Side-chain changes in an antibody Fv against a DUF504 protein

A tyrosine on a beta strand is the landmark of this site, offering a binder both an aromatic ring to lean on and a backbone to pair with. It belongs to a DUF504 domain-containing protein from Pyrodictiaceae, and the binder is an antibody Fv. All structures and binding effects here are computed, and none is measured.

Target: MCTRVIVGRKRGVIEEQLRRIIYGNKCLNCTILVVDRARTVGYREIPASVIVKVTQSYLVLKDGTIIPLHRILCIKDERGNIIWKR

Starting Fv: VH: QVQLVQSGAEVKKPGSSVKVSCKASGGTSKFPVDSWVRQAPGQGLEWMGGILFVLGIANYAQKFQGRVTITADESTSTAYMELSSLRSEDTAVYYCARHLAIKRGGIIYITLALGIWGQGTTVTVSS VL: QSALTQPASVSASPGQSITISCTGTSSDVGDLDYASWYQQHPGKAPKLLIFDVSNRPSGVSHRFSGSKSGNTASLTISGLQAEDEADYYCASPDEDDKLVFGTGTKVTVL

Predicted complex (target, then binder):
């Protein structure tokens, strides 16, 4: 039930978007919506500012938390525009 | 500070449909999640379903599967619940409610608890 | 239909404490680690009192507390006041994040 490509982006491009946000400073105030890892449904809003590392499989938060990329549902900028959507 | 304002009371005949709206104001939730809950006269609370606005993904109680449709319009901050094939036992007050979000360690957790409730919409089904 | 079981009514005098139970009636009925509690006065919408078993949202009196033991969640109202006379509901999500409400408890202040 996760989304399909909406804005012409293919599945699997999320790492590229995250790298642009985190390493390219393209959206310092972006917010990333993820499925809560402790539950199959439930959500977390993760500000881009707490992400310190992006790999091909996961992202790492300042507190050491690991979030697999497949749990990311949507990224919005500070104005509410959708940057990426599953 | 979010407020949920629902559409007005409705009187309906059996077999028809009703669509109740729920407009959010005052809040700045980036990823709203709303639920619909009903309460028949003198009865308890009954969860009907919920929706994640950004993806349009709705989750329905089994009892209402096939009769209820929950939608959302992010641009107007409005959720809708439509119940079809109405029966007299569908007479109830229908509530929308915003899921509670809590901030912990810079991260916002959108919980399954219902933090803010609309005022309710009375739907009466009679012949 | 699955429901969480609550006593139909509880009564006590002002100043006393009461506890309302909320028990799963079958396996997979509600995950009580995420139990929430709601207060409803007549003619009014419900109000969230407790989420995630024991947490109070901002603005909720410290007289309300929640706990869990085994397959039972509990709401305790200490220092009972006339305004506490209302209906109380527990709720928890099932494994598919569908909310299940309890049967409701009418609290009467004597």
């Amino acid at each position: 039930m996760c989304t399909r490509v909406i804005v012409g982006r293919k599945r699997g491009v999320i790492e590229e978007q995250l790298r642009r946000i985190i390493y390219g400073n393209k959206c310092l105030n972006c917010t990333i919506l993820v499925v809560d890892r402790a539950r199959t449904v439930g959500y977390r809003e993760i500000p881009a500012s707490v992400i310190v590392k992006v790999t091909q499989s996961y992202l790492v938060l300042k507190d050491g938390t690991i979030i697999p990329l497949h749990r990311i549902l949507c990224i919005k900028d500070e104005r509410g525009n959708i940057i990426w959507k599953r | 500070q979010v407020q949920l304002v629902q559409s007005g009371a409705e009187v309906k005949k059996p077999g028809s449909s009703v669509k109740v709206s729920c407009k959010a104001s005052g809040g700045t939730s980036k990823f709203p999640v709303d639920s619909w809950v009903r309460q028949a006269p003198g009865q308890g609370l009954e969860w009907m379903g919920g929706i994640l606005f950004v993806l349009g993904i709705a989750n329905y109680a089994q009892k209402f599967q096939g009769r209820v449709t929950i939608t959302a319009d992010e641009s107007t901050s409005t959720a809708y619940m439509e119940l079809s094939s109405l029966r007299s036992e569908d007479t109830a007050v229908y509530y929308c409610a915003r899921h509670l979000a809590i901030k912990r360690g810079g991260i916002i957790y959108i919980t399954l608890a219902l933090g803010i409730w609309g005022q309710g919409t009375t739907v009466t089904v009679s012949s | 239909q699955s429901a969480l079981t609550q006593p139909a009514s509880v009564s006590a005098s002002p100043g006393q404490s009461i506890t309302i139970s909320c028990t799963g009636t079958s396996s997979d009925v509600g995950d009580l680690d995420y139990a929430s509690w709601y207060q409803q006065h007549p003619g009014k919408a419900p109000k969230l009192l407790i989420f995630d078993v024991s947490n109070r949202p901002s603005g909720v009196s410290h007289r309300f507390s929640g706990s869990k033991s085994g397959n039972t969640a509990s709401l305790t109202i200490s220092g009972l006041q006339a305004e506490d006379e209302a209906d109380y509901y527990c709720a928890s999500p099932d494994e598919d994040d569908k909310l299940v409400f309890g049967t409701g408890t009418k609290v009467t202040v004597l």

Numbering runs sequentially along each chain, not by an antibody scheme. In the starting model, VH CDR-H3 pairs with the backbone of target Y43 and E45, CDR-H1 and CDR-H2 cover the patch around target L33, and VL reaches the loop carrying target R39 and V41. Each variant is built on the best design so far, the incumbent, and compared with it.

VH I108S changes a CDR-H3 isoleucine that rests on target E45 and shares a backbone hydrogen bond with it. The change is predicted to be tolerated, with no gain, so the incumbent stays. Serine keeps both contacts, suggesting that the backbone matters more here than side-chain bulk.

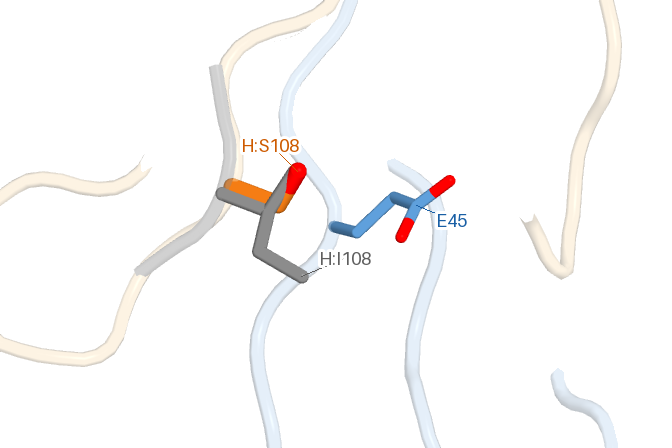
VH I108S beside target E45, with the old side chain gray, the new one orange and target residues blue. These views use one predicted model apiece and draw its polar contacts as dashes; the text counts only contacts that most of the models share.

VH I107L alters the neighboring isoleucine, which lies against target R44. Predicted affinity holds about level, and the change is not kept. Leucine touches target I46 as well as R44, but that extra contact apparently adds little.

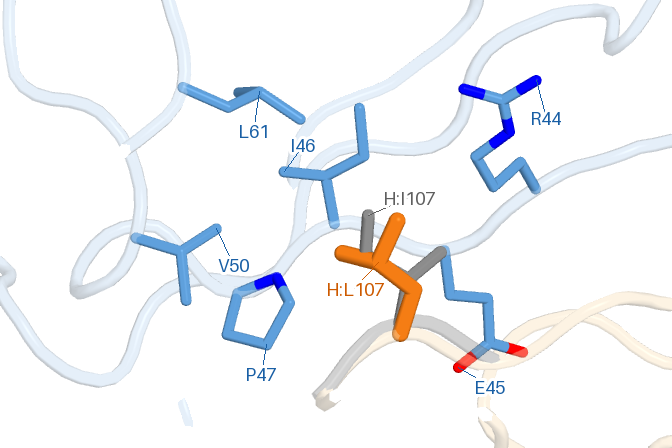
VH I107L with target R44, I46 and their neighbors.

VH I57R/Y109Q combines a CDR-H2 position lacking steady target contact with a CDR-H3 tyrosine that leans on target R44. The pair comes out ahead in the prediction and becomes the incumbent. VH Q109 hydrogen-bonds to target D36 and the backbone of target Y43, while VH R57 finds no lasting partner. The new polar bonds are a plausible cause, though neither change is tested alone.

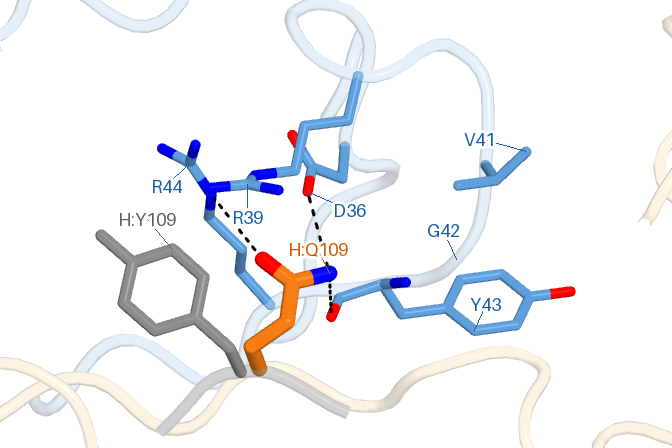
VH Y109Q among target residues including D36, Y43 and R44.

VH L112D puts an acid in place of a CDR-H3 leucine touching target V41. The prediction is essentially unchanged, and leucine stays. Aspartate still meets V41, so this contact seems not to require a hydrophobic side chain.

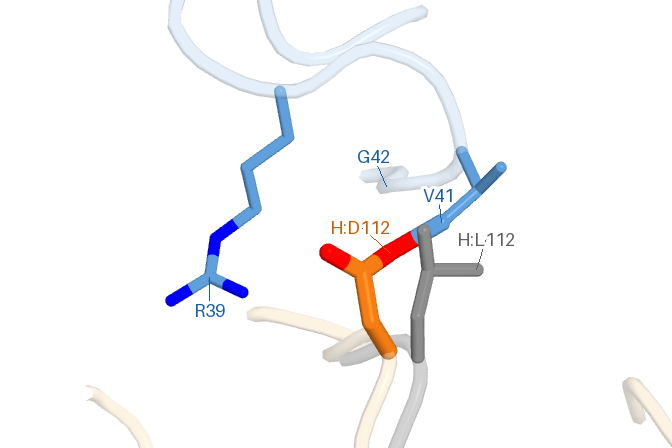
VH L112D next to target R39, V41 and G42.

VH V54L enlarges a CDR-H2 valine nestled against target C74, K76 and I82. Predicted affinity falls sharply, and the variant is dropped. The Fv can no longer be placed reliably, so there are no new contacts to interpret. Perhaps the space fits a compact valine and cannot take a longer side chain.

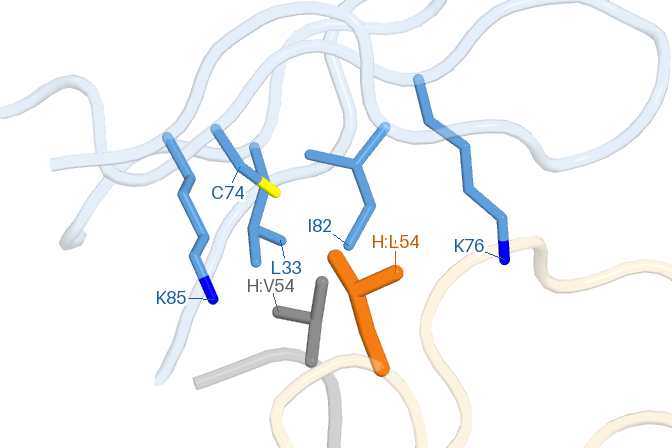
VH V54L with target residues including C74, K76 and I82.

VL Y34E replaces a CDR-L1 tyrosine that contacts target R39 and V41 and hydrogen-bonds to the R39 backbone. This variant is predicted to bind worse and is set aside. Glutamate forms a salt bridge with R39 but gives up the backbone bond and the V41 contact. A charge pair on a loop, competing with water, probably cannot repay those losses.

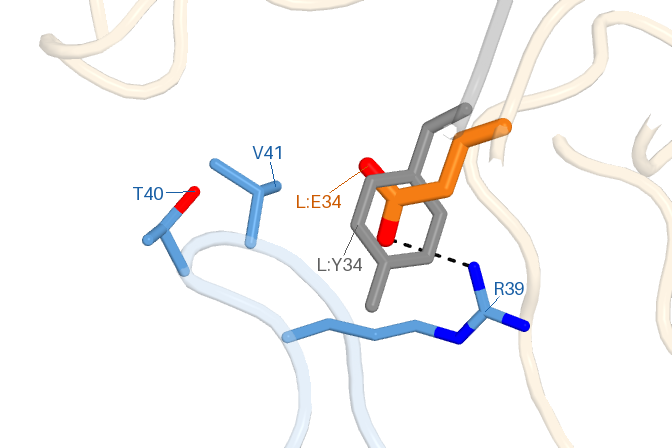
VL Y34E beside target R39, T40 and V41.

VH Q109D/I110M changes the glutamine bonded to target D36 and Y43, plus an isoleucine that pairs with the Y43 backbone and touches target Y43 and E45. It comes out behind in the prediction, so neither change is kept. Aspartate gains a salt bridge to target R44 but sits near the like charge of D36. Methionine keeps the Y43 contacts and loses E45. Repulsion, poorer packing or both could be responsible.

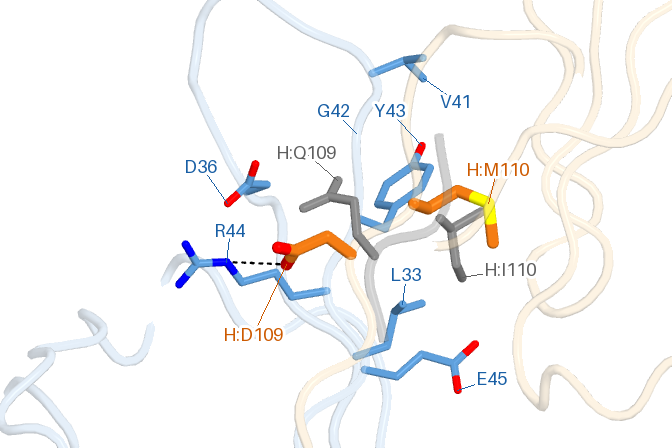
VH Q109D/I110M with target residues including D36, Y43, R44 and E45.

VH L52F/I108V alters the CDR-H2 leucine lying on target L33 and Y43, and the isoleucine on target E45. The combination is expected to hurt, and the incumbent stands. Both new residues keep their partners, but VH V33 and Q109 lose their contacts with Y43. Since serine is tolerated at VH 108, crowding by the phenylalanine is the likelier explanation, although it is not isolated.

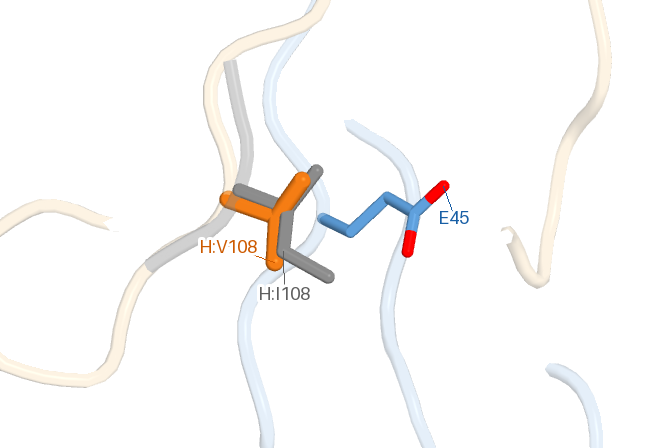
VH I108V against target E45.

VH I108R brings a positive charge to the position where isoleucine meets target E45. Predicted binding is about the same, so isoleucine remains. Arginine preserves the backbone pairing and adds a salt bridge to E45, while VH Q109 loses its bond to target Y43. The cost of ordering and desolvating a long, charged side chain may cancel the attraction.

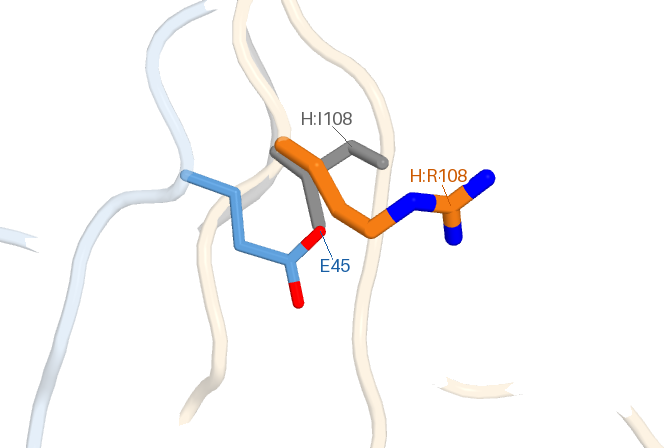
VH I108R alongside target E45.

VH V33L/I108E changes a CDR-H1 valine touching target Y43, together with that same isoleucine on target E45. The pair is predicted to be severely damaging and is discarded. Leucine still touches Y43, and glutamate keeps the backbone bond but puts its negative charge close to E45. The VH Q109 bond to Y43 also disappears. Repulsion and crowding around the tyrosine are both plausible, and this variant cannot separate them.

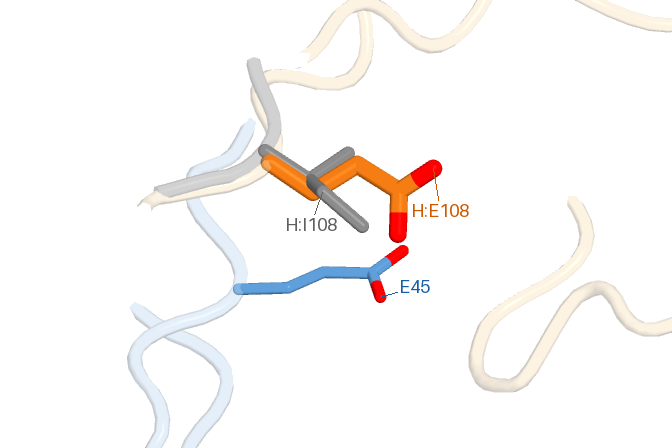
VH I108E next to target E45.

VH F31L replaces a CDR-H1 phenylalanine that spans target T31, L33, E45, C74 and K76. The variant comes out far behind in the prediction, so phenylalanine stays. Modelling gives no trustworthy arrangement of the complex. The broad, flat ring probably covers this strand surface in a way that leucine cannot.

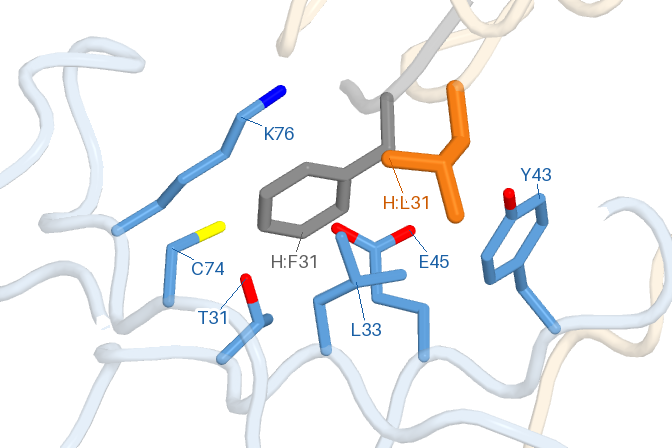
VH F31L amid target T31, L33, Y43, E45, C74 and K76.

VH I107T swaps the isoleucine on target R44 for a smaller, polar residue. Predicted affinity rises, making this the incumbent. Threonine hydrogen-bonds to R44 and contacts both R44 and target I46, although VH Q109 loses its bond to target Y43. Leucine also reaches I46 without benefit, so the hydroxyl or the compact, strand-friendly shape more likely explains the gain.

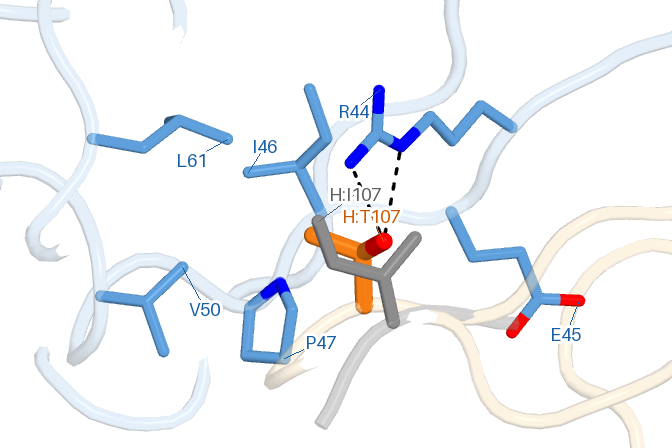
VH I107T with target R44, I46 and nearby residues.

VH L52Y/VL D31G changes the leucine on target L33 and Y43, and a CDR-L1 aspartate with no stable target contact. It is predicted to bind far worse and is not carried forward. The Fv shifts, neither new residue holds a steady contact, and VH V54 and L55 lose packing against target I82, L73 and K85. As with phenylalanine, an aromatic ring at VH 52 may be too bulky, though the glycine could contribute.

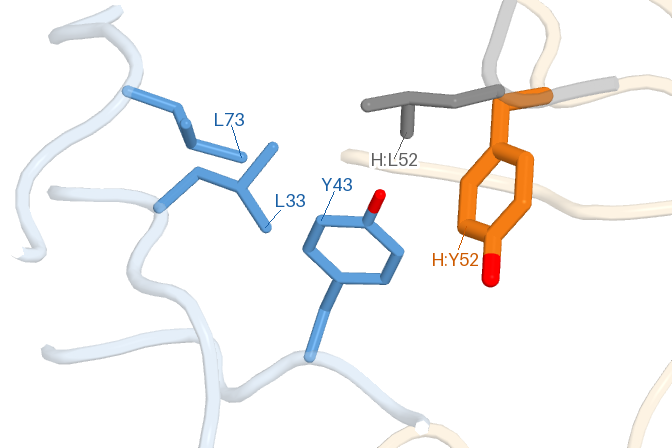
VH L52Y near target L33, Y43 and L73.

VH G106E/VL D94L alters a CDR-H3 glycine that only grazes target P47 and V50, and a CDR-L3 aspartate without a steady target partner. The pair is predicted to be advantageous and takes over as incumbent. Glutamate settles against V50, while the leucine makes no lasting contact. VH V54 gains a backbone hydrogen bond to target K85, and VH T107 loses its hydrogen bond to target R44. Added contact with the helix at V50 may help, but the credit belongs to the pair.

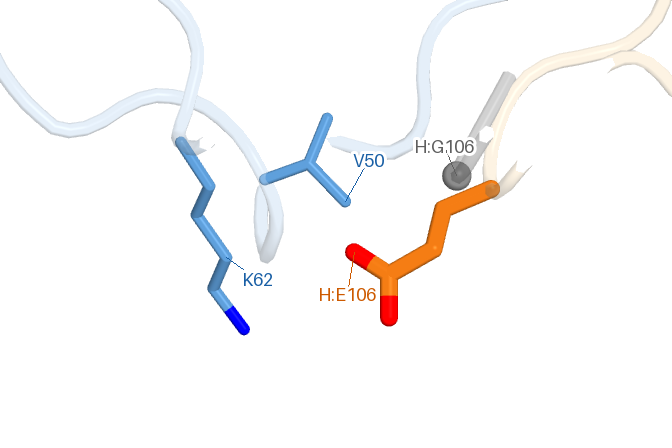
VH G106E with target V50 and K62.

VH K30Q/E106Q neutralizes a CDR-H1 lysine that touches target T31 and makes a backbone hydrogen bond to target K76, along with the glutamate on target V50. Predicted affinity falls, and the incumbent holds. VH Q30 hydrogen-bonds to T31 and keeps the K76 bond, VH Q106 still meets V50, and VH R104 gains a salt bridge to target D36. These contacts do not explain the decline.

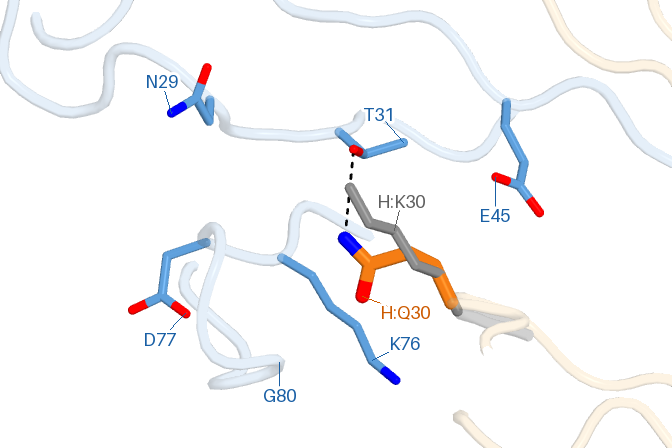
VH K30Q with target residues including T31, E45 and K76.

The best design overall carries VH I57R/G106E/I107T/Y109Q and VL D94L. It is predicted to bind far better than the starting Fv, with a confidently modelled interface.

Final Fv: VH: QVQLVQSGAEVKKPGSSVKVSCKASGGTSKFPVDSWVRQAPGQGLEWMGGILFVLGRANYAQKFQGRVTITADESTSTAYMELSSLRSEDTAVYYCARHLAIKRGETIQITLALGIWGQGTTVTVSS VL: QSALTQPASVSASPGQSITISCTGTSSDVGDLDYASWYQQHPGKAPKLLIFDVSNRPSGVSHRFSGSKSGNTASLTISGLQAEDEADYYCASPLEDDKLVFGTGTKVTVL

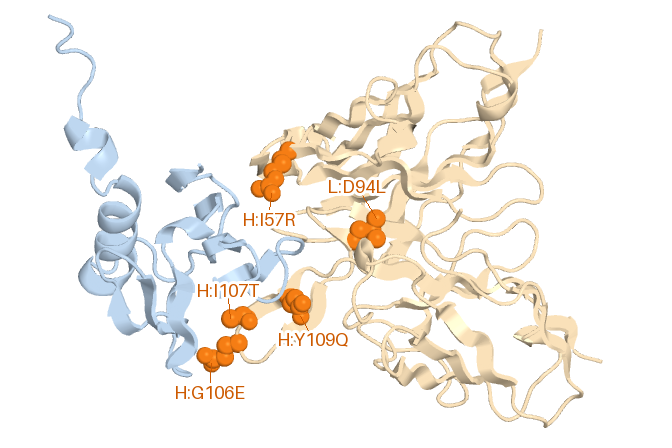
The whole final complex, with the target pale blue, the Fv pale orange and side chains that differ from the start as orange spheres.

For this target, the predictions favor a closely fitted hydrophobic patch over target L33, Y43, C74 and I82, with phenylalanine at VH 31, valine at VH 54 and, on evidence from paired changes only, leucine at VH 52 and valine at VH 33. Beside it, VH 108 and 110 pair with the backbone of target E45 and Y43. VH 108 accepts isoleucine, serine or arginine, while isoleucine is the safer choice at VH 110.

Around target D36 and R44, the predictions prefer neutral polar side chains: threonine at VH 107 and probably glutamine at VH 109. They also favor tyrosine at VL 34 against target R39, and possibly glutamate at VH 106 against target V50. They argue against removing the VH 31 ring, enlarging the aliphatic residues of the patch or trading the VL tyrosine's contacts for a salt bridge, and, less certainly, against placing acids next to target D36 or E45.